Mutating a nanobody against a DUF4431 domain

A proline stands where a loop of the target gives way to a strand, and the nanobody in this run lies across that junction. The target is a DUF4431 domain-containing protein from Steroidobacteraceae, possibly just one domain of it. Nothing here has been measured in the lab: the structures are predicted, and each outcome reflects a computed assessment of the interface.

Target sequence: MLFSPALPAVALEYACLQYGPIDIAGTIVRHTYAGPPDYESVTKGDEPRTVWVLQLDERICVDANTRYPREVIQLEIELALTPEQFQRYRDLLGQRVRVSGELKHGGANYQKRLVIDPNDIEKTRLLP

Starting nanobody: EVQLVESGGGLVQAGGSLRLSCVASGITLKNNMLAWYRQPPGNERDWVATIGVTLTQWADSVKGRFTVSRDNAKNTLYLQMNSLEPEDTATYYCWDFNNRIWGQGTLVTVSS

Numbering runs sequentially along each chain, not by an antibody scheme. The proline is target Pro21, and the nanobody's Trp58 rests on it. Nearby in CDR2, Thr54 and Thr56 hydrogen-bond backbone to backbone with target Ala25 and Asp23, while Leu55 and Gln57 reach target Leu17. CDR3 and some framework side chains cover the target loop from Tyr14 to Gln18. Each mutant is made from the best design so far, the incumbent, and compared with it.

Thr56His with Gln57Ile, both in CDR2, ranks worse. Thr56 pairs with target Asp23 through its backbone, while Gln57 lies against Leu17, Gln18 and Ile22 and hydrogen-bonds to the Gln18 backbone. Isoleucine has no polar group to make that bond, a plausible cost. But the mutant has no reliable placement on the target, and the two mutations cannot be separated.

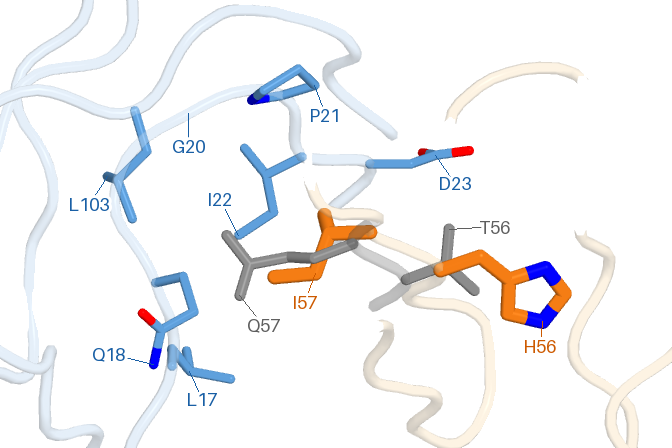
Gln57Ile and Thr56His are overlaid on the earlier pose near target Leu17, Gln18 and Asp23, with old side chains gray, new ones orange and target residues blue. Throughout, dashed lines are the polar contacts of just the one model drawn; the discussion ignores those that don't recur across predictions.

Gln57Trp together with Phe97Trp also ranks worse. Phe97, in CDR3, sits against target Ala15 and Cys16. Both replacements are larger, and the first gives up the amide that reaches the Gln18 backbone. Crowding is possible, though the prediction is too uncertain to show it.

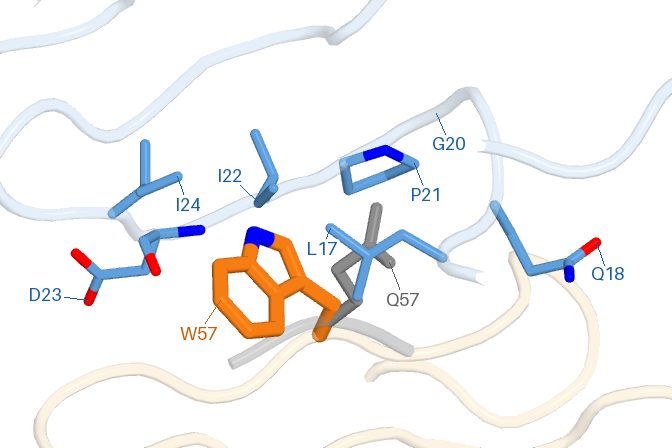
Gln57Trp is overlaid on the earlier pose near target Leu17, Gln18 and Ile22.

Pairing Gln57Asn with Arg100Lys gives a worse rank. Asparagine keeps the amide on a shorter stalk, and lysine keeps the charge but loses the flat guanidinium of Arg100, a CDR3 residue lying against target Tyr14. Conservative as both look, no dependable complex emerges, and either could be responsible.

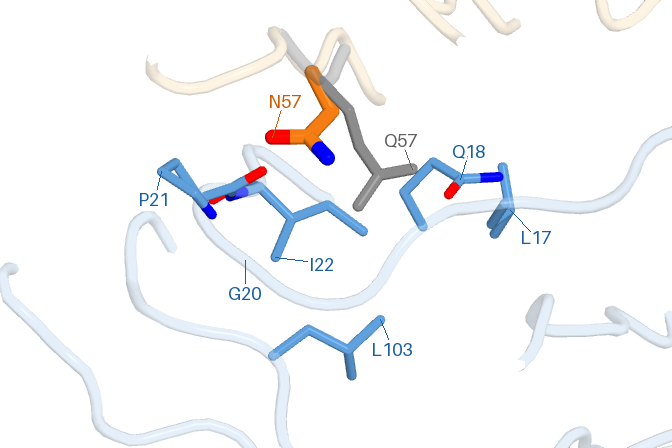
Gln57Asn is overlaid on the earlier pose near target Leu17, Gln18 and Pro21.

The mutant carrying Thr56Phe and Gln57Leu ranks below the incumbent. It puts hydrophobic side chains at two polar positions facing the target strand, and leucine cannot reproduce the bond from Gln57 to the Gln18 backbone. Its docking is uncertain, so that loss is only a candidate explanation.

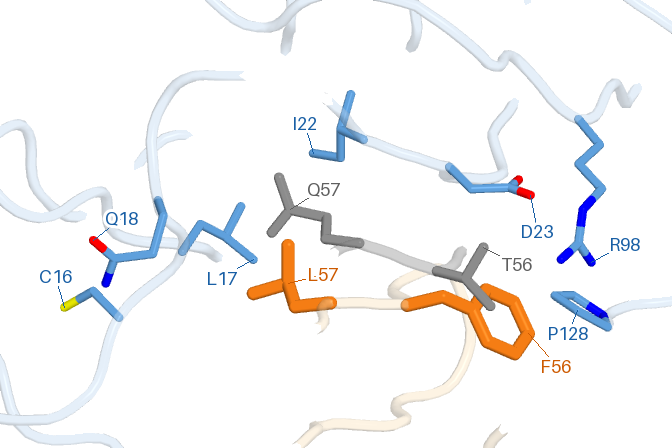
Gln57Leu and Thr56Phe are shown with target Leu17, Gln18, Ile22 and Asp23.

Leu55Arg, on its own, ranks worse. The nanobody's Leu55 nestles against target Leu17 and Ile24, a small hydrophobic patch. The arginine mutant finds no convincing position, and I infer that a long, charged side chain is poorly accommodated between those aliphatic groups.

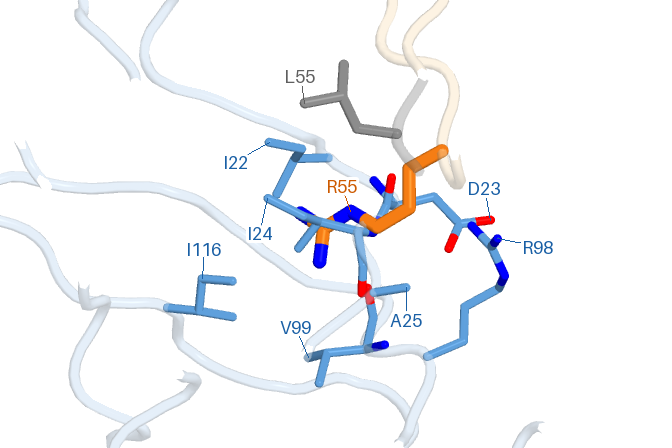
Leu55Arg is overlaid on the earlier pose near target Ile22, Asp23 and Ile24.

Leu55Asn with Trp58Ile ranks worse too. Asparagine is roughly leucine's shape but brings a polar amide to target Leu17 and Ile24, while isoleucine removes the ring that covers Pro21. Either could undermine the interface, and the unsettled model does not say which.

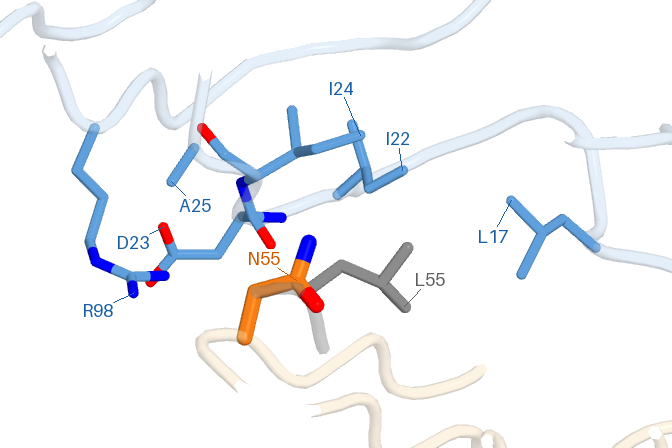
Leu55Asn is overlaid on the earlier pose near target Leu17 and Ile24.

Leu55Met and Trp95Phe together produce a worse rank. Both preserve hydrophobic character, but methionine trades leucine's branch for flexibility, and phenylalanine offers less surface than Trp95, the CDR3 residue contacting target Tyr14 and Ala15. Shape may matter at one or both places, although there is no trustworthy pose to check.

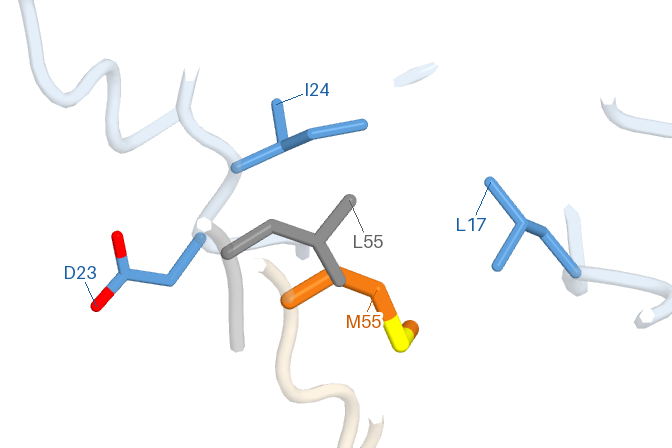
Leu55Met is shown with target Leu17, Asp23 and Ile24.

Gln57Asn combined with Phe97Asn ranks far better and becomes the incumbent. Asn57 keeps the contacts with target Leu17 and Gln18 and the bond to the Gln18 backbone, lets go of Ile22, and gains a hydrogen bond to the backbone of Pro21. Asn97 gives up Cys16 but now hydrogen-bonds to the backbone of Ala15 as well as touching it.

The pose shifts, too. The nanobody's Trp58 forms a backbone-to-backbone bond with Pro21, extending the pairing along the target strand, and framework Asp60 comes against that proline, at the price of approaching the like-charged target Glu102. My reading is that short amides satisfy exposed target backbone and let CDR2 seat more fully. This mutant alone cannot divide the credit, and Asn57 has already appeared without benefit alongside Lys100 and Phe97.

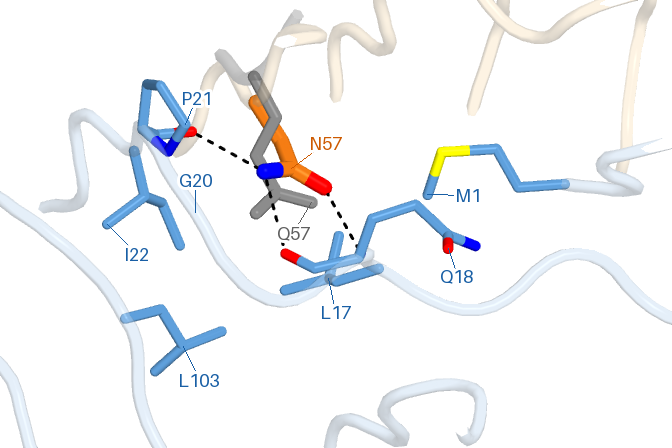
Gln57Asn is shown with target Leu17, Gln18, Pro21 and Ile22.

Trp58Tyr, made on this new background, ranks far worse. Besides its backbone bond, Trp58 now spreads over target Pro21, Ile22 and Asp23. Tyrosine could in principle keep that bond, yet the complex is no longer predicted with confidence, which suggests that the broad indole itself matters.

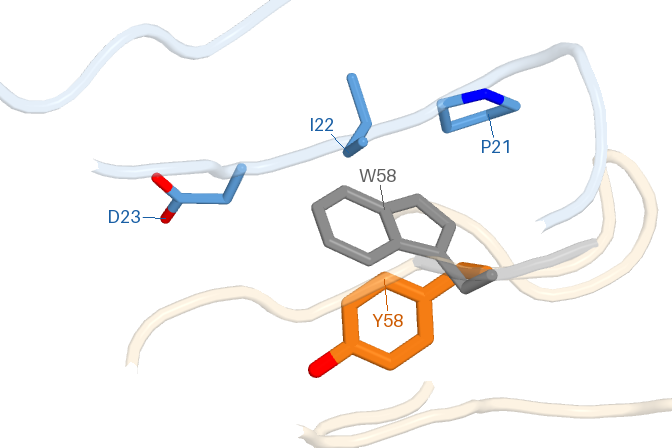
Trp58Tyr is overlaid on the earlier pose near target Pro21, Ile22 and Asp23.

With Thr50Ser and Arg100Ile, the rank is far worse. Thr50 in CDR2 only grazes target Leu17, whereas Arg100 in this incumbent hydrogen-bonds to the backbone of Glu13, which an isoleucine side chain cannot do. That makes Arg100Ile the more obvious suspect, but it is not isolated and the mutant's placement is unreliable.

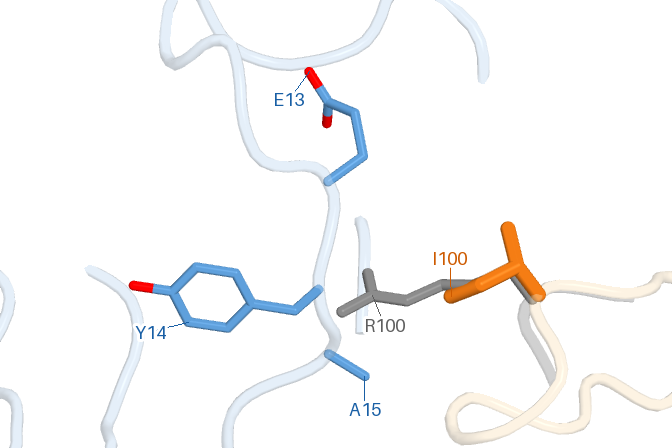
Arg100Ile is overlaid on the earlier pose near target Glu13, Tyr14 and Ala15.

Trp58Thr ranks far worse, with no credible docking. Threonine is comfortable in a strand but much too small to span target Pro21 through Asp23. Taken with the tyrosine result, this implies that neither strand preference nor just any aromatic ring replaces the tryptophan.

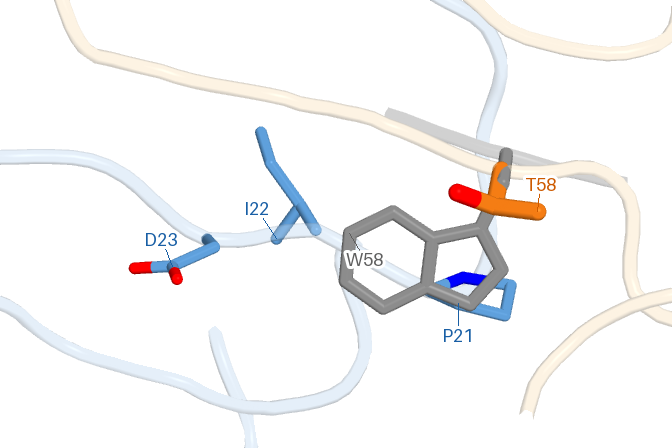
Trp58Thr is overlaid on the earlier pose near target Pro21, Ile22 and Asp23.

Asn57Gln, which restores the original residue while keeping Asn97, ranks far worse. Asn57 bonds to the backbones of target Gln18 and Pro21, and with one extra methylene the pose becomes uncertain. So Phe97Asn does not deliver the earlier gain by itself. The amide at 57 apparently needs just the right reach.

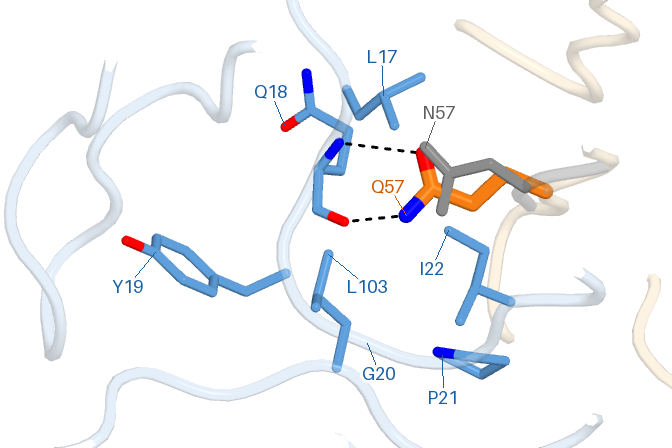
Asn57Gln is shown with target Leu17, Gln18, Gly20 and Pro21.

Val53Leu ranks better and takes over as the incumbent. This CDR2 position touches Pro128, the last residue of the target chain, both before and after the mutation. A longer aliphatic side chain may meet the proline ring more comfortably, but no new partner appears, so the contacts do not really explain the gain.

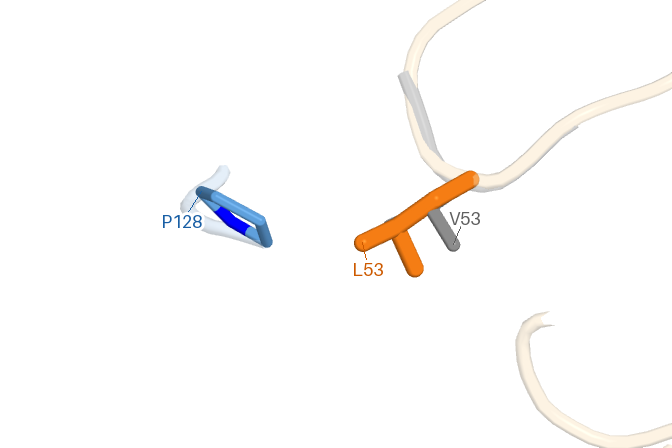
Val53Leu is shown with target Pro128.

Asn57Ile ranks far worse than the Leu53 incumbent. Isoleucine might still contact target Leu17, but it cannot hydrogen-bond to the backbones of Gln18 and Pro21, and the model fails to settle on a pose. With glutamine also disfavored, the position seems to need both polarity and short length.

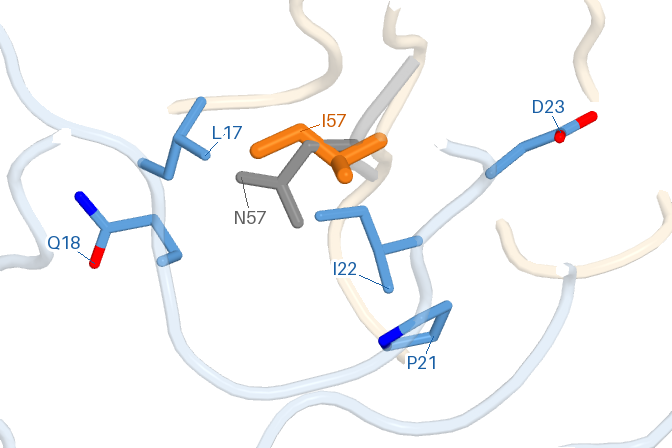
Asn57Ile is overlaid on the earlier pose near target Leu17, Gln18 and Pro21.

Thr56Phe, this time alone, ranks far worse. The backbone bond to target Asp23 survives and the ring adds contact with that residue, while the nanobody's Thr50 picks up Leu17 and Arg100 picks up Tyr14. However, Leu53 comes off Pro128, and framework Lys63 loses the salt bridge it makes with target Glu102 in the incumbent. The ring seems to disturb the seating at both ends of the paired strand, and the added contacts do not compensate.

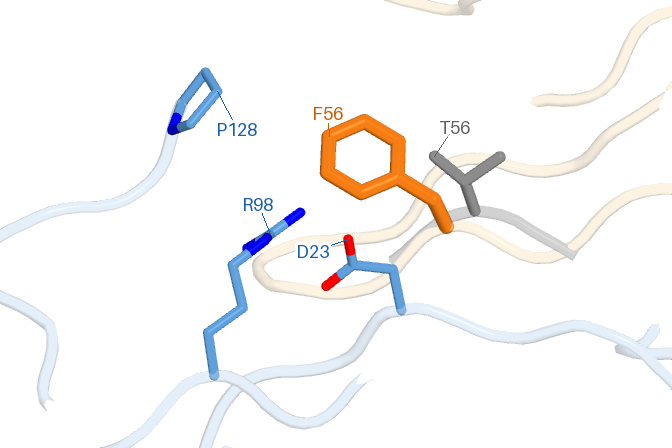
Thr56Phe is shown with target Asp23, Arg98 and Pro128.

Thr28Ser in CDR1 plus Asn99Phe in CDR3 ranks far worse. Neither original residue has a consistent contact with the target, yet the mutant loses any well-defined placement. The contacts offer no explanation, though an indirect effect on loop shape is conceivable.

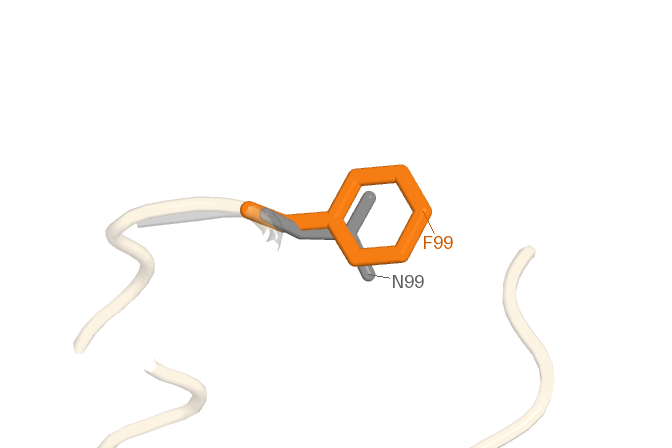
Asn99Phe is overlaid on the earlier pose, with no target residue close enough to draw.

Leu55His gives a far worse rank and no secure pose. It presents a flat, polar ring to target Leu17 and Ile24 in place of a branched hydrocarbon. Every replacement tried here has ranked worse, arginine and histidine without an accompanying mutation, so the patch appears well matched to leucine.

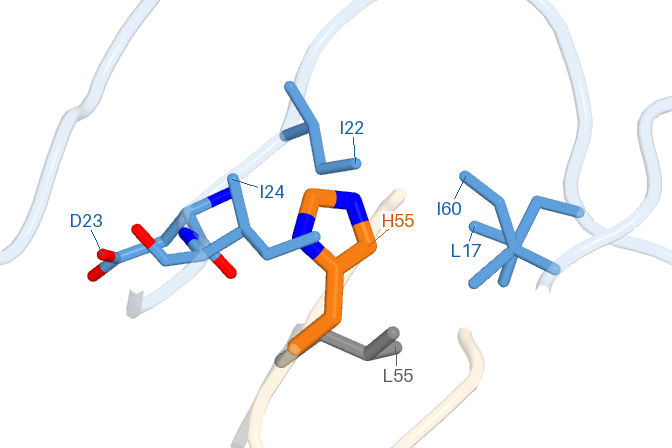
Leu55His is overlaid on the earlier pose near target Leu17, Ile24 and Ile60.

Thr56Ser ranks worse. The backbone bond to target Asp23 is unchanged, and the contacts reveal nothing about why losing a methyl group matters. Threonine's beta branch favors an extended backbone, and serine, phenylalanine and histidine all lack it, so it may help hold CDR2 in shape for pairing.

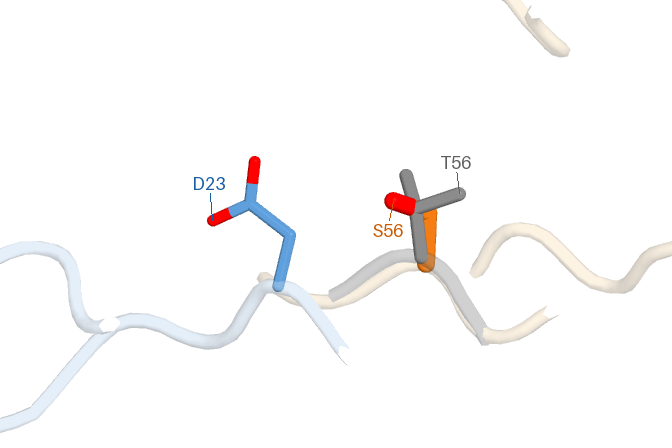
Thr56Ser is shown with target Asp23.

The best design overall carries Val53Leu, Gln57Asn and Phe97Asn. It ranks far better than the starting nanobody, although its predicted interface is only moderately confident.

Final nanobody: EVQLVESGGGLVQAGGSLRLSCVASGITLKNNMLAWYRQPPGNERDWVATIGLTLTNWADSVKGRFTVSRDNAKNTLYLQMNSLEPEDTATYYCWDNNNRIWGQGTLVTVSS

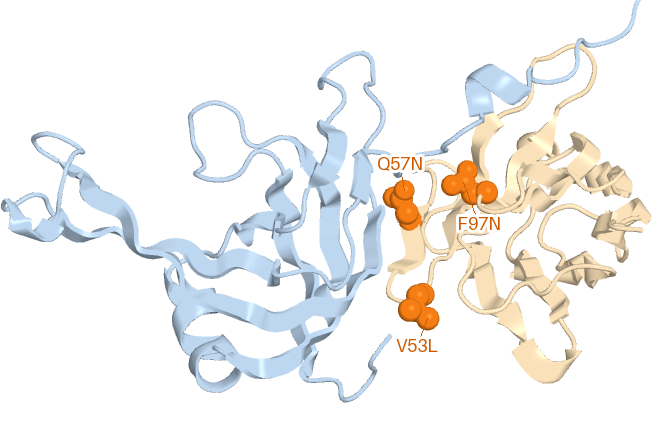
The final complex is shown with the target pale blue, the nanobody pale orange and the side chains that differ from the start as orange spheres.

What the predictions favor against this target is a CDR2 that pairs along its strand, with the backbones of nanobody residues 54, 56 and 58 meeting target Ala25, Asp23 and Pro21. On that segment they favor leucine at 55 for the Leu17 and Ile24 patch, threonine at 56, asparagine at 57 for the backbones of Gln18 and Pro21, and tryptophan at 58 to cover Pro21 through Asp23. Leucine is preferred to valine at 53, beside Pro128.

Around this core, the favored design has Asn97 bonding to the target's Ala15 backbone, although its separate contribution is untested. The nanobody's Trp47 rests on Gln18, Trp95 and Trp102 on Leu12, and Arg100 on Glu13, while Lys63 pairs with Glu102. The predictions argue against charged or polar groups at 55, either a bulky ring or serine at 56, a longer or hydrophobic side chain at 57, and a smaller one at 58. Even conservative swaps along this stretch can cost a great deal in the models.